The binder covers a mostly helical surface, with both hydrophobic and charged side chains, on a DUF1127 domain-containing protein from Cognatishimia.

Target sequence: MAQAITNIETDFGFARRVQAFIATYREARLEQQKFNETFRELNGLSDRELADIGIRRGDIEDIARAHVAGK

The starting design, a 94-residue minibinder: SKPIADYSPAERKQTVKELKGDKKFFKRKKKAYKKYLKEAKAELAAAEAAGGADSKKLVAALKDEIRRAKRVIRVLNILMEVADMIIAVTKALD

Computed backbone of the complex, before any changes:
């Protein structure tokens, strides 16, 4: 099944740029409380709201990790 | 995906340009949600002034809409903070 669901790319470019960042800085110490708070804020959006701002629910963990790593 | 540290200088410059575009998109969405929030708050005030049993469901729905719009705005701020941080780090790799 080379669909390769991966060959039907979505237009979620911001998430790709976040993934490239965290792949570089994976050793950053994660502040668990701040991670949970950011994750909860993002995950509280509906799928429609996430799509409206260009984010998939599967992207939320990486975004929250990046946010905490920058603080 | 390929780590940003492995990008060529040209790829890093393009990434910064794209992140600035992402920020503009988030800013436009934030303005739209702020306008929606203002309109919903005005509608809520009108519904509360009207009163009555019929307005209770409308008031509850408007309060929920306001709560959800406020969360979207908070998330947009987070996304712009993330974009700013990645831009700064990417430029530092140059």
């Amino acid at each position: 099944m080379a669909q390769a669901i991966t060959n039907i790319e979505t237009d979620f470019g911001f998430a790709r740029r976040v993934q490239a960042f965290i792949a570089t800085y994976r050793e950053a110490r994660l502040e668990q409380q701040k991670f949970n708070e950011t994750f909860r804020e993002l995950n509280g959006l509906s799928d429609r709201e996430l799509a409206d701002i260009g984010i998939r629910r599967g992207d939320i963990e990486d975004i929250a990790r990046a946010h905490v790593a920058g603080k | 995906s390929k780590p940003i540290a492995d990008y060529s200088p040209a790829e890093r410059k393009q990434t910064v340009k794209e992140l600035k575009g992402d920020k503009k998109f988030f800013k436009r969405k934030k303005k739209a949600y702020k306008k929606y929030l203002k309109e919903a708050k005005a509608e809520l005030a009108a519904a509360e002034a009207a009163g009555g049993a019929d307005s209770k469901k409308l008031v509850a729905a408007l309060k929920d809409e306001i709560r959800r719009a406020k969360r979207v705005i908070r998330v947009l701020n987070i996304l712009m903070e993330v974009a700013d941080m990645i831009i700064a780090v990417t430029k530092a790799l140059d």

All structures and effects on binding described here are computed, not measured. Each design makes one or two substitutions in the parent, meaning the best binder so far, and only improvements are carried forward.

## Design 1: positions 18 and 22

Does E18->S + D22->Y hurt binding? No, it is predicted to help. Both acids, in the binder's first helix, give up salt bridges to target R17. S18 hardly reaches that residue, while Y22 keeps contact with target F14 and adds G13. The aromatic ring may suit this patch, but the two substitutions are not tested separately. This design becomes the parent.

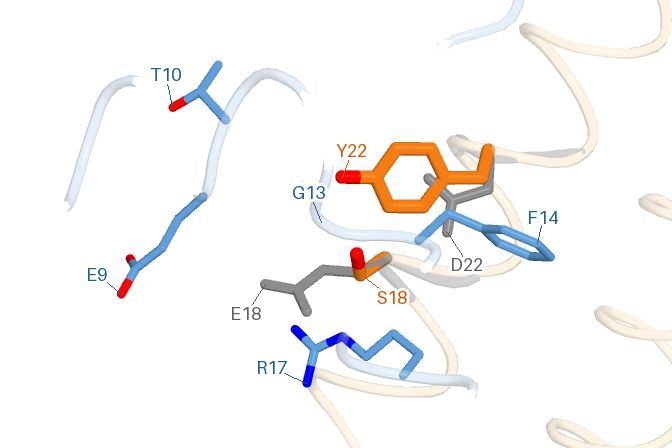
E18->S + D22->Y near target G13, F14 and R17, with old side chains gray, new ones orange and target residues blue. Only one of the repeated predictions is pictured each time, with dashes for its possible hydrogen bonds; the discussion ignores those that don't recur across predictions.

## Design 2: position 78

Does I78->N increase, decrease or preserve binding? It decreases predicted binding. In the second helix, I78 lies against target T38, L42 and H67. Asparagine keeps only T38 and adds a hydrogen bond to target K34, which apparently cannot repay the lost hydrophobic packing.

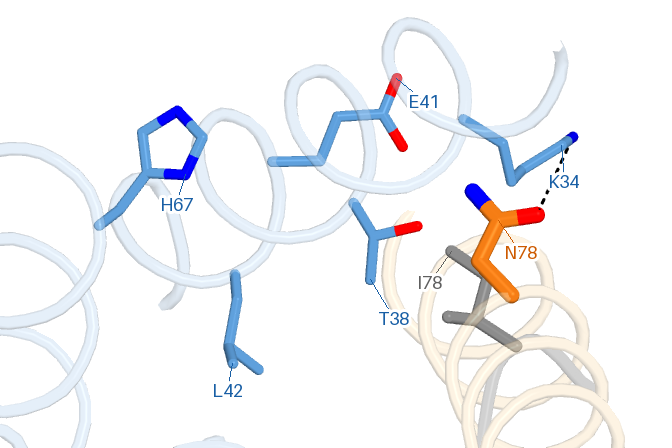
I78->N with target K34, T38, L42 and H67.

## Design 3: position 79

What does L79->W mean for binding? Reduced binding is predicted. Tryptophan retains this second-helix leucine's contacts with target F14, I55 and I63 and adds L42. However, binder V75 and I78 lose contact with target E41 and T38, respectively, suggesting that the bulky ring unsettles its neighbours.

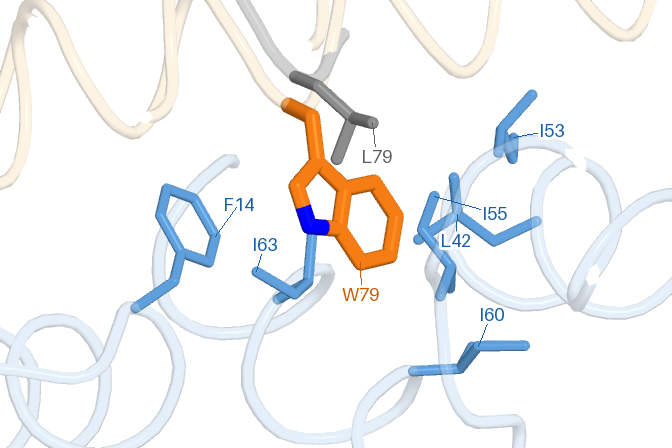
L79->W among target F14, L42, I55 and I63.

## Design 4: position 78

Is I78->S likely to strengthen binding? No, it is predicted to weaken it. Serine touches target T38 but loses L42 and H67, and binder E81 loses its hydrogen bond to target H67. Asparagine causes these losses too, so the site seems to prefer a sizeable nonpolar side chain.

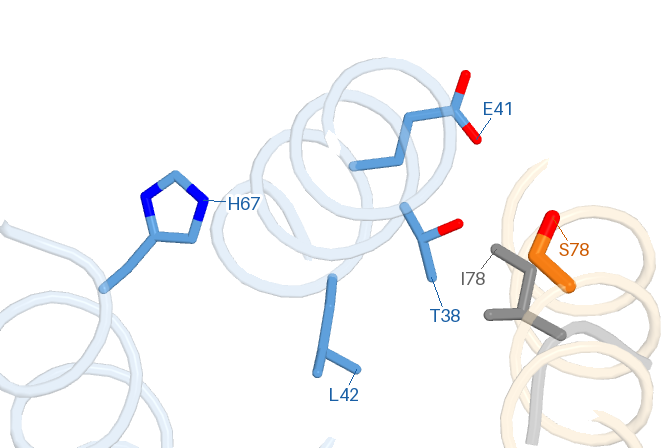
I78->S with target T38, L42 and H67.

## Design 5: position 81

Is binding better after E81->Q, or not? Not better; it is predicted to be about the same. Glutamine preserves the hydrogen bond from the second helix to target H67, which suggests that the negative charge is dispensable in this parent. E81 stays.

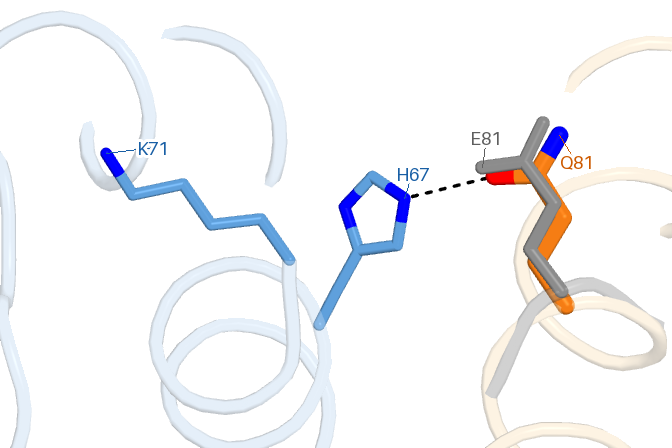
E81->Q beside target H67 and K71.

## Design 6: position 85

Does M85->F hurt binding? No, modelled binding improves. Late in the second helix, methionine touches target F21, H67 and G70, whereas phenylalanine touches F21, A69 and G70. A flat, rigid ring may settle well over the small alanine and glycine. F85 is carried forward.

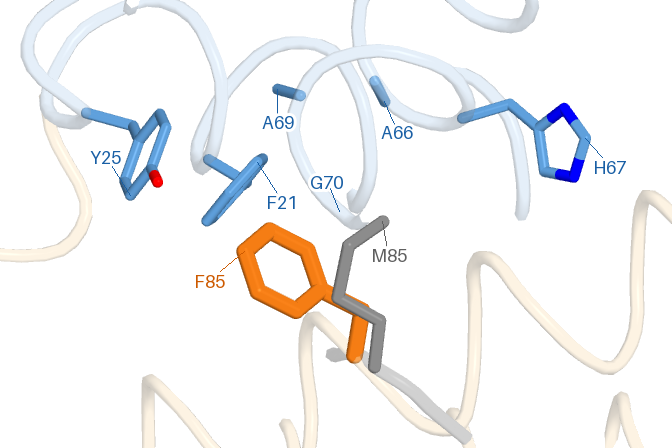
M85->F near target F21, H67, A69 and G70.

## Design 7: position 4

Does I4->D raise binding, lower it or leave it unchanged? It lowers predicted binding greatly. In the binder's opening loop, I4 rests against target A20, F21 and T24, and its backbone hydrogen-bonds to A20 and T24. Aspartate only grazes T24, and binder P3 and A5 lose contacts too. A charge on this largely nonpolar patch probably dislodges the loop.

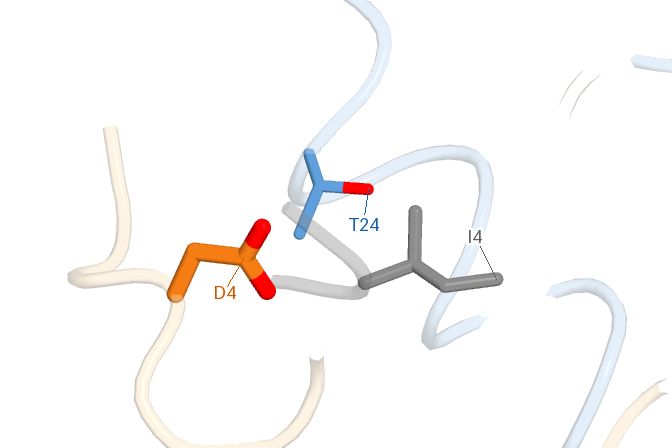
I4->D near target T24, with the old binder laid onto the new pose.

## Design 8: positions 74 and 78

What is the consequence of R74->F + I78->A? Greatly reduced binding is predicted. In the second helix, F74 touches target E41 but cannot replace arginine's salt bridge to it. A78 keeps target H67 while losing T38 and L42. Either loss could matter, and their shares cannot be separated.

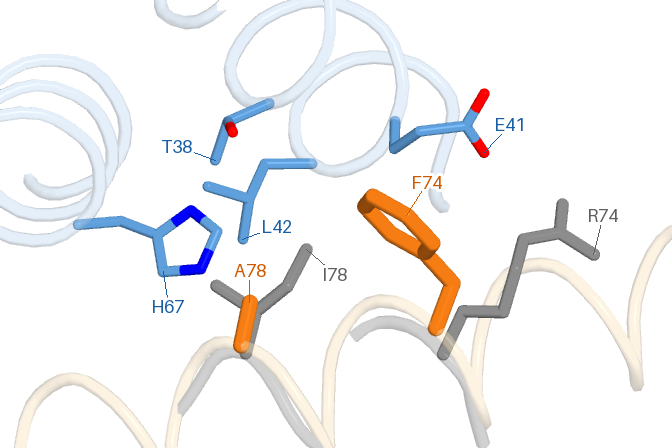
R74->F + I78->A with target T38, E41, L42 and H67.

## Design 9: positions 14 and 81

Is Q14->E + E81->R likely to strengthen binding? No, weaker binding is expected. In the first helix, E14 turns a marginal contact with target R17 into a salt bridge, but R81 loses the hydrogen bond to target H67. Arginine may also be unwelcome near positively charged target K71, although neither substitution can be blamed alone.

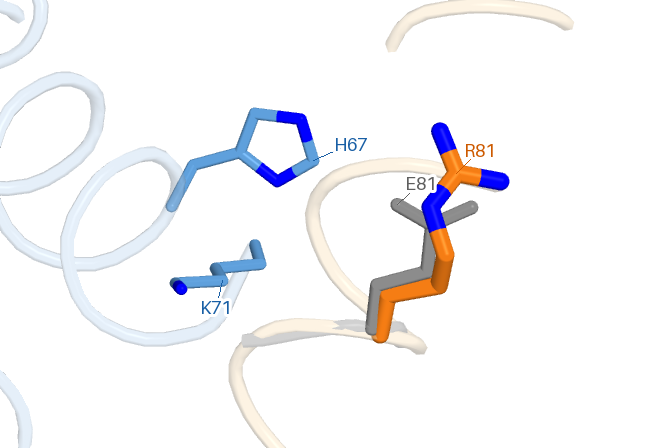
E81->R beside target H67 and K71.

## Design 10: position 3

Is binding better after P3->L? No, it is predicted to be worse. Both residues touch target A23 from the opening loop, so the contacts do not explain the result. Proline's rigidity may help shape the loop.

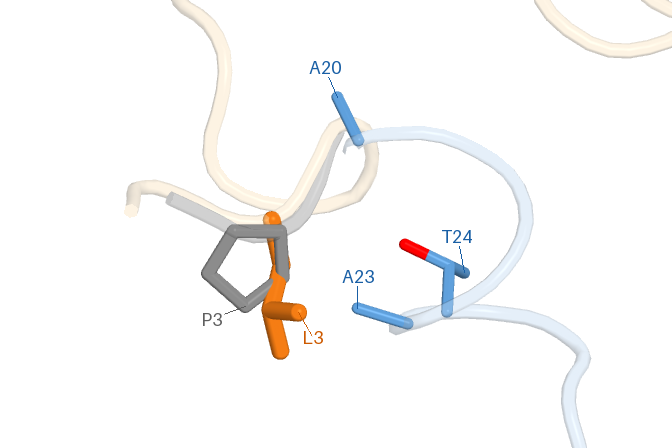
P3->L near target A20, A23 and T24.

## Design 11: position 26

Does F26->E hurt binding? No, predicted binding is essentially unchanged. This first-helix position loses its packing against target F14, while binder Y22 gives up some contacts and gains a hydrogen bond to the backbone of target I53. The phenylalanine contact seems either dispensable or compensated. The parent keeps F26.

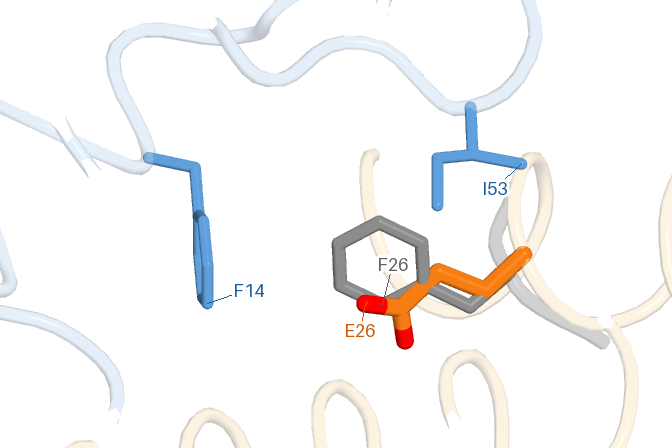
F26->E with target F14 and I53.

## Design 12: position 19

Does L19->K increase, decrease or preserve binding? It greatly increases predicted binding. L19, in the first helix, lies against target F14 and R17, whereas lysine finds no lasting partner. The binder shifts, and its opening loop loses contacts with target A20 and A23. These losses do not explain the gain, though lysine may favor a different overall fit. This design becomes the parent.

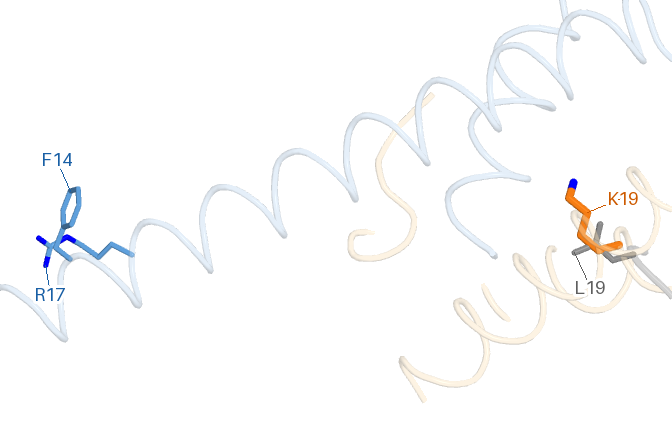
L19->K with target F14 and R17.

## Design 13: position 68

What does R68->W do to binding? Predicted binding falls sharply. R68, in the second helix, scarcely reaches target E49, while tryptophan packs against it and forms a hydrogen bond. Yet the binder moves, separating its R71 from target G44 and its V72 from target E49. Accommodating the ring may cost more than it earns.

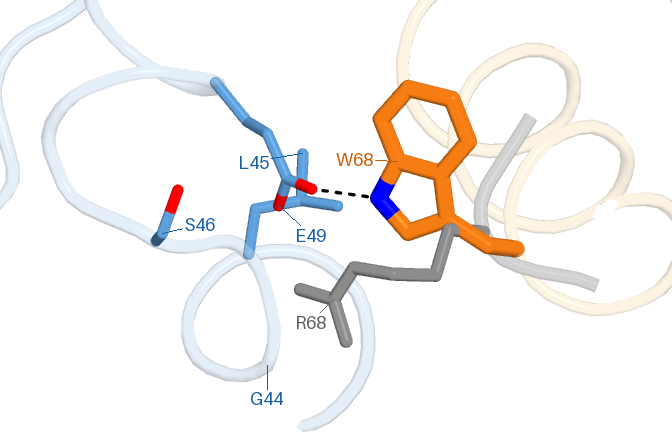
R68->W near target G44, L45 and E49.

## Design 14: positions 29 and 71

Is K29->L + R71->E likely to strengthen binding? No, it is predicted to weaken it severely. In the parent, first-helix K29 forms a salt bridge with target D52, and second-helix R71 forms one with target E41. The variant cannot be placed reliably, so its contacts are unknown. Removing two positive charges and adding a negative one plausibly spoils the match to this acidic surface.

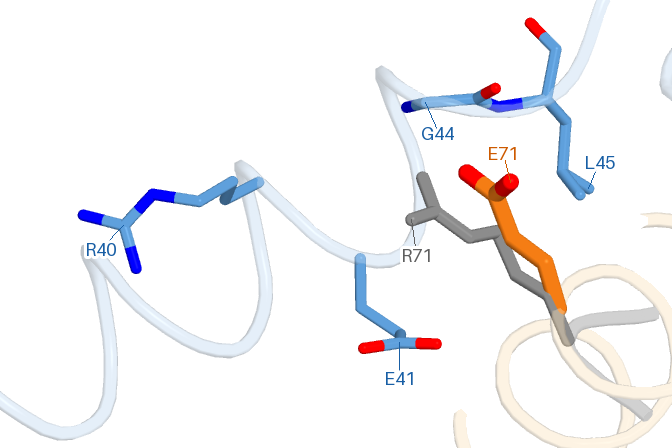
R71->E near target R40, E41, G44 and L45, with the variant laid onto the parent's pose.

## Design 15: position 33

Is binding better after Y33->N, or not? Not; it is computed to be worse. From the first helix, tyrosine hydrogen-bonds to target D52. Asparagine is also polar but makes no stable contact, probably because it is too short.

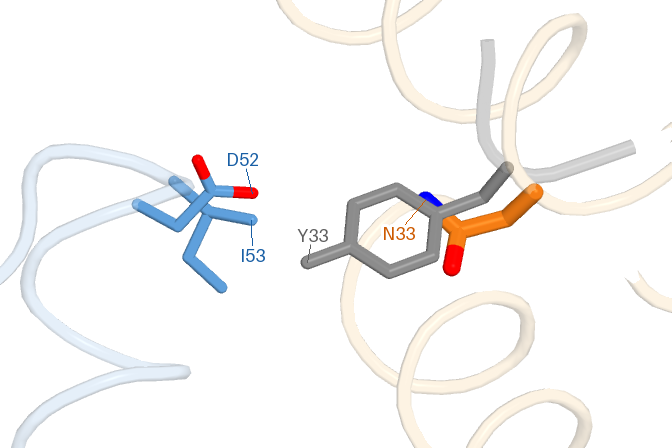
Y33->N with target D52 and I53.

## Design 16: positions 68 and 75

Does R68->K + V75->M hurt binding? Yes, the predicted loss is large. Position 68 remains at the fringe of target E49, and M75 keeps valine's contacts with target E41, L42 and L45. Binder I78, however, loses target L42. The longer methionine may crowd the middle of the interface, but the contacts change little and its effect is not isolated.

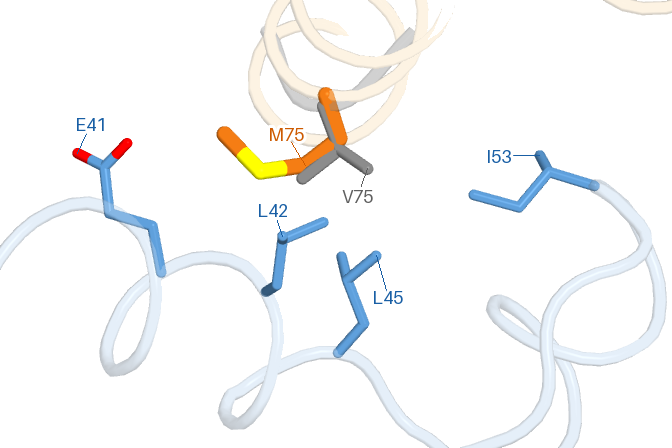
V75->M among target E41, L42, L45 and I53.

## Design 17: positions 29 and 82

Does K29->M + V82->L raise, lower or preserve binding? It lowers modelled binding greatly. Methionine still touches target D52 but lacks lysine's salt bridge and hydrogen bond to it. In the second helix, L82 keeps target A66 and loses H67, while binder I78, L79 and F85 each shed packing. Lost charge pairing and extra bulk may both contribute.

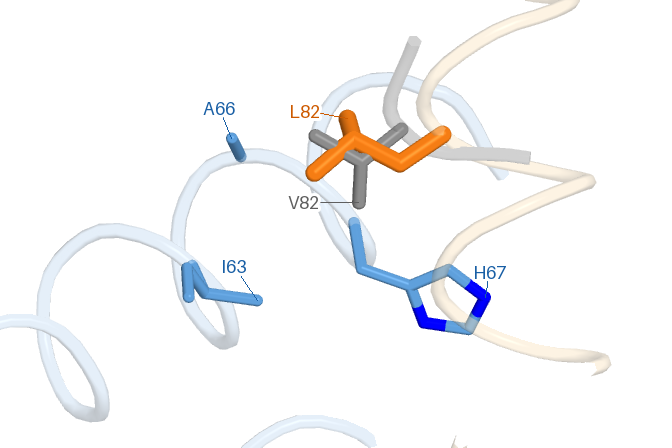
V82->L near target I63, A66 and H67.

## Design 18: position 29

What follows from K29->V? Reduced binding is predicted. Valine only brushes target D52 and I53, losing the salt bridge to D52 and the hydrogen bond to its backbone. Although binder L79 gains contact with target I53, lysine's reach and charge appear to be worth more.

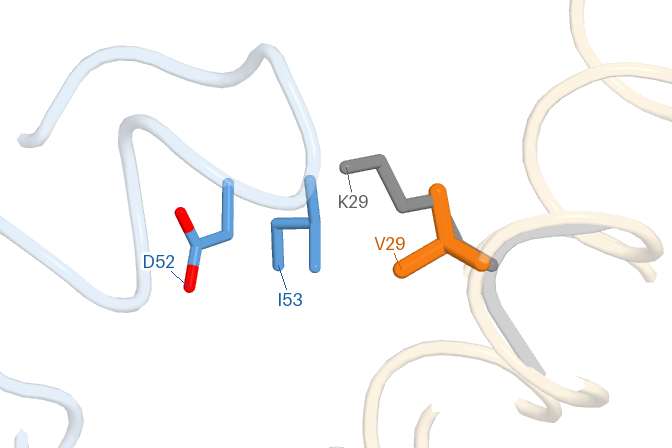
K29->V beside target D52 and I53.

## Design 19: position 71

Is R71->I likely to strengthen binding? No, it is expected to weaken it. Arginine pairs with target E41 and lies along G44 and L45, while isoleucine hardly meets E41 or L45. A short, branched hydrocarbon seemingly replaces neither the charged tip nor the long stem.

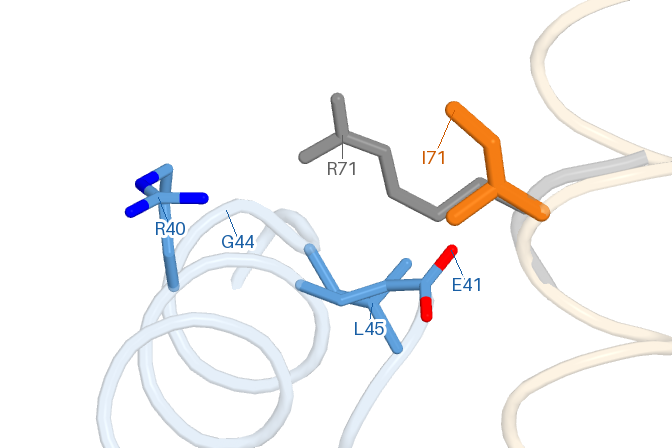
R71->I with target E41, G44 and L45.

## What does this target want from a binder?

The best binder is design 12, which carries E18->S + L19->K + D22->Y + M85->F. It is predicted to bind far better than the start, and its interface is modelled with confidence.

Its sequence: SKPIADYSPAERKQTVKSKKGYKKFFKRKKKAYKKYLKEAKAELAAAEAAGGADSKKLVAALKDEIRRAKRVIRVLNILMEVADFIIAVTKALD

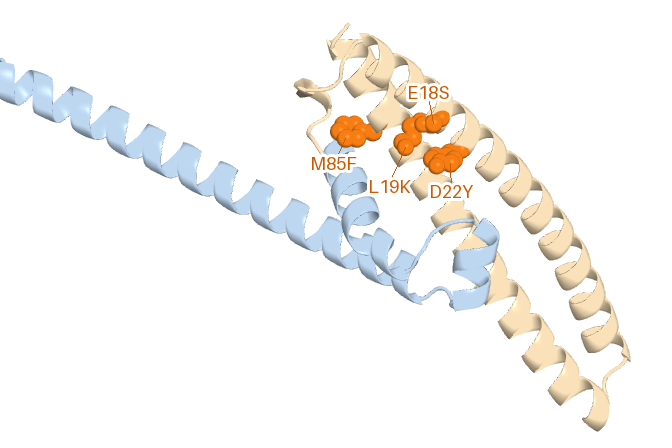
The final complex, with the target pale blue, the binder pale orange and side chains that differ from the start as orange spheres.

The predictions favor a hydrophobic stripe along the binder's second helix. V75, I78, L79 and V82 cover a target surface that includes L42, L45, I55, I63 and A66, while an aromatic ring at binder position 85 lies over target A69 and G70. Binder F25 and L76 meet target I53, though neither is varied.

Around that stripe, they favor long polar side chains: binder K29 and Y33 for target D52, binder R71 and probably R74 for target E41, and glutamate or glutamine at binder position 81 for target H67. They also prefer lysine to leucine at binder position 19, despite its lack of a steady contact. The opening loop matters in the earlier pose but lies outside the final interface.

The predictions argue against small or polar residues at position 78, tryptophan at 68 or 79, and removing the partners of the target's acids. Extra bulk at 75 and 82 is suspect too, though tested only alongside other substitutions.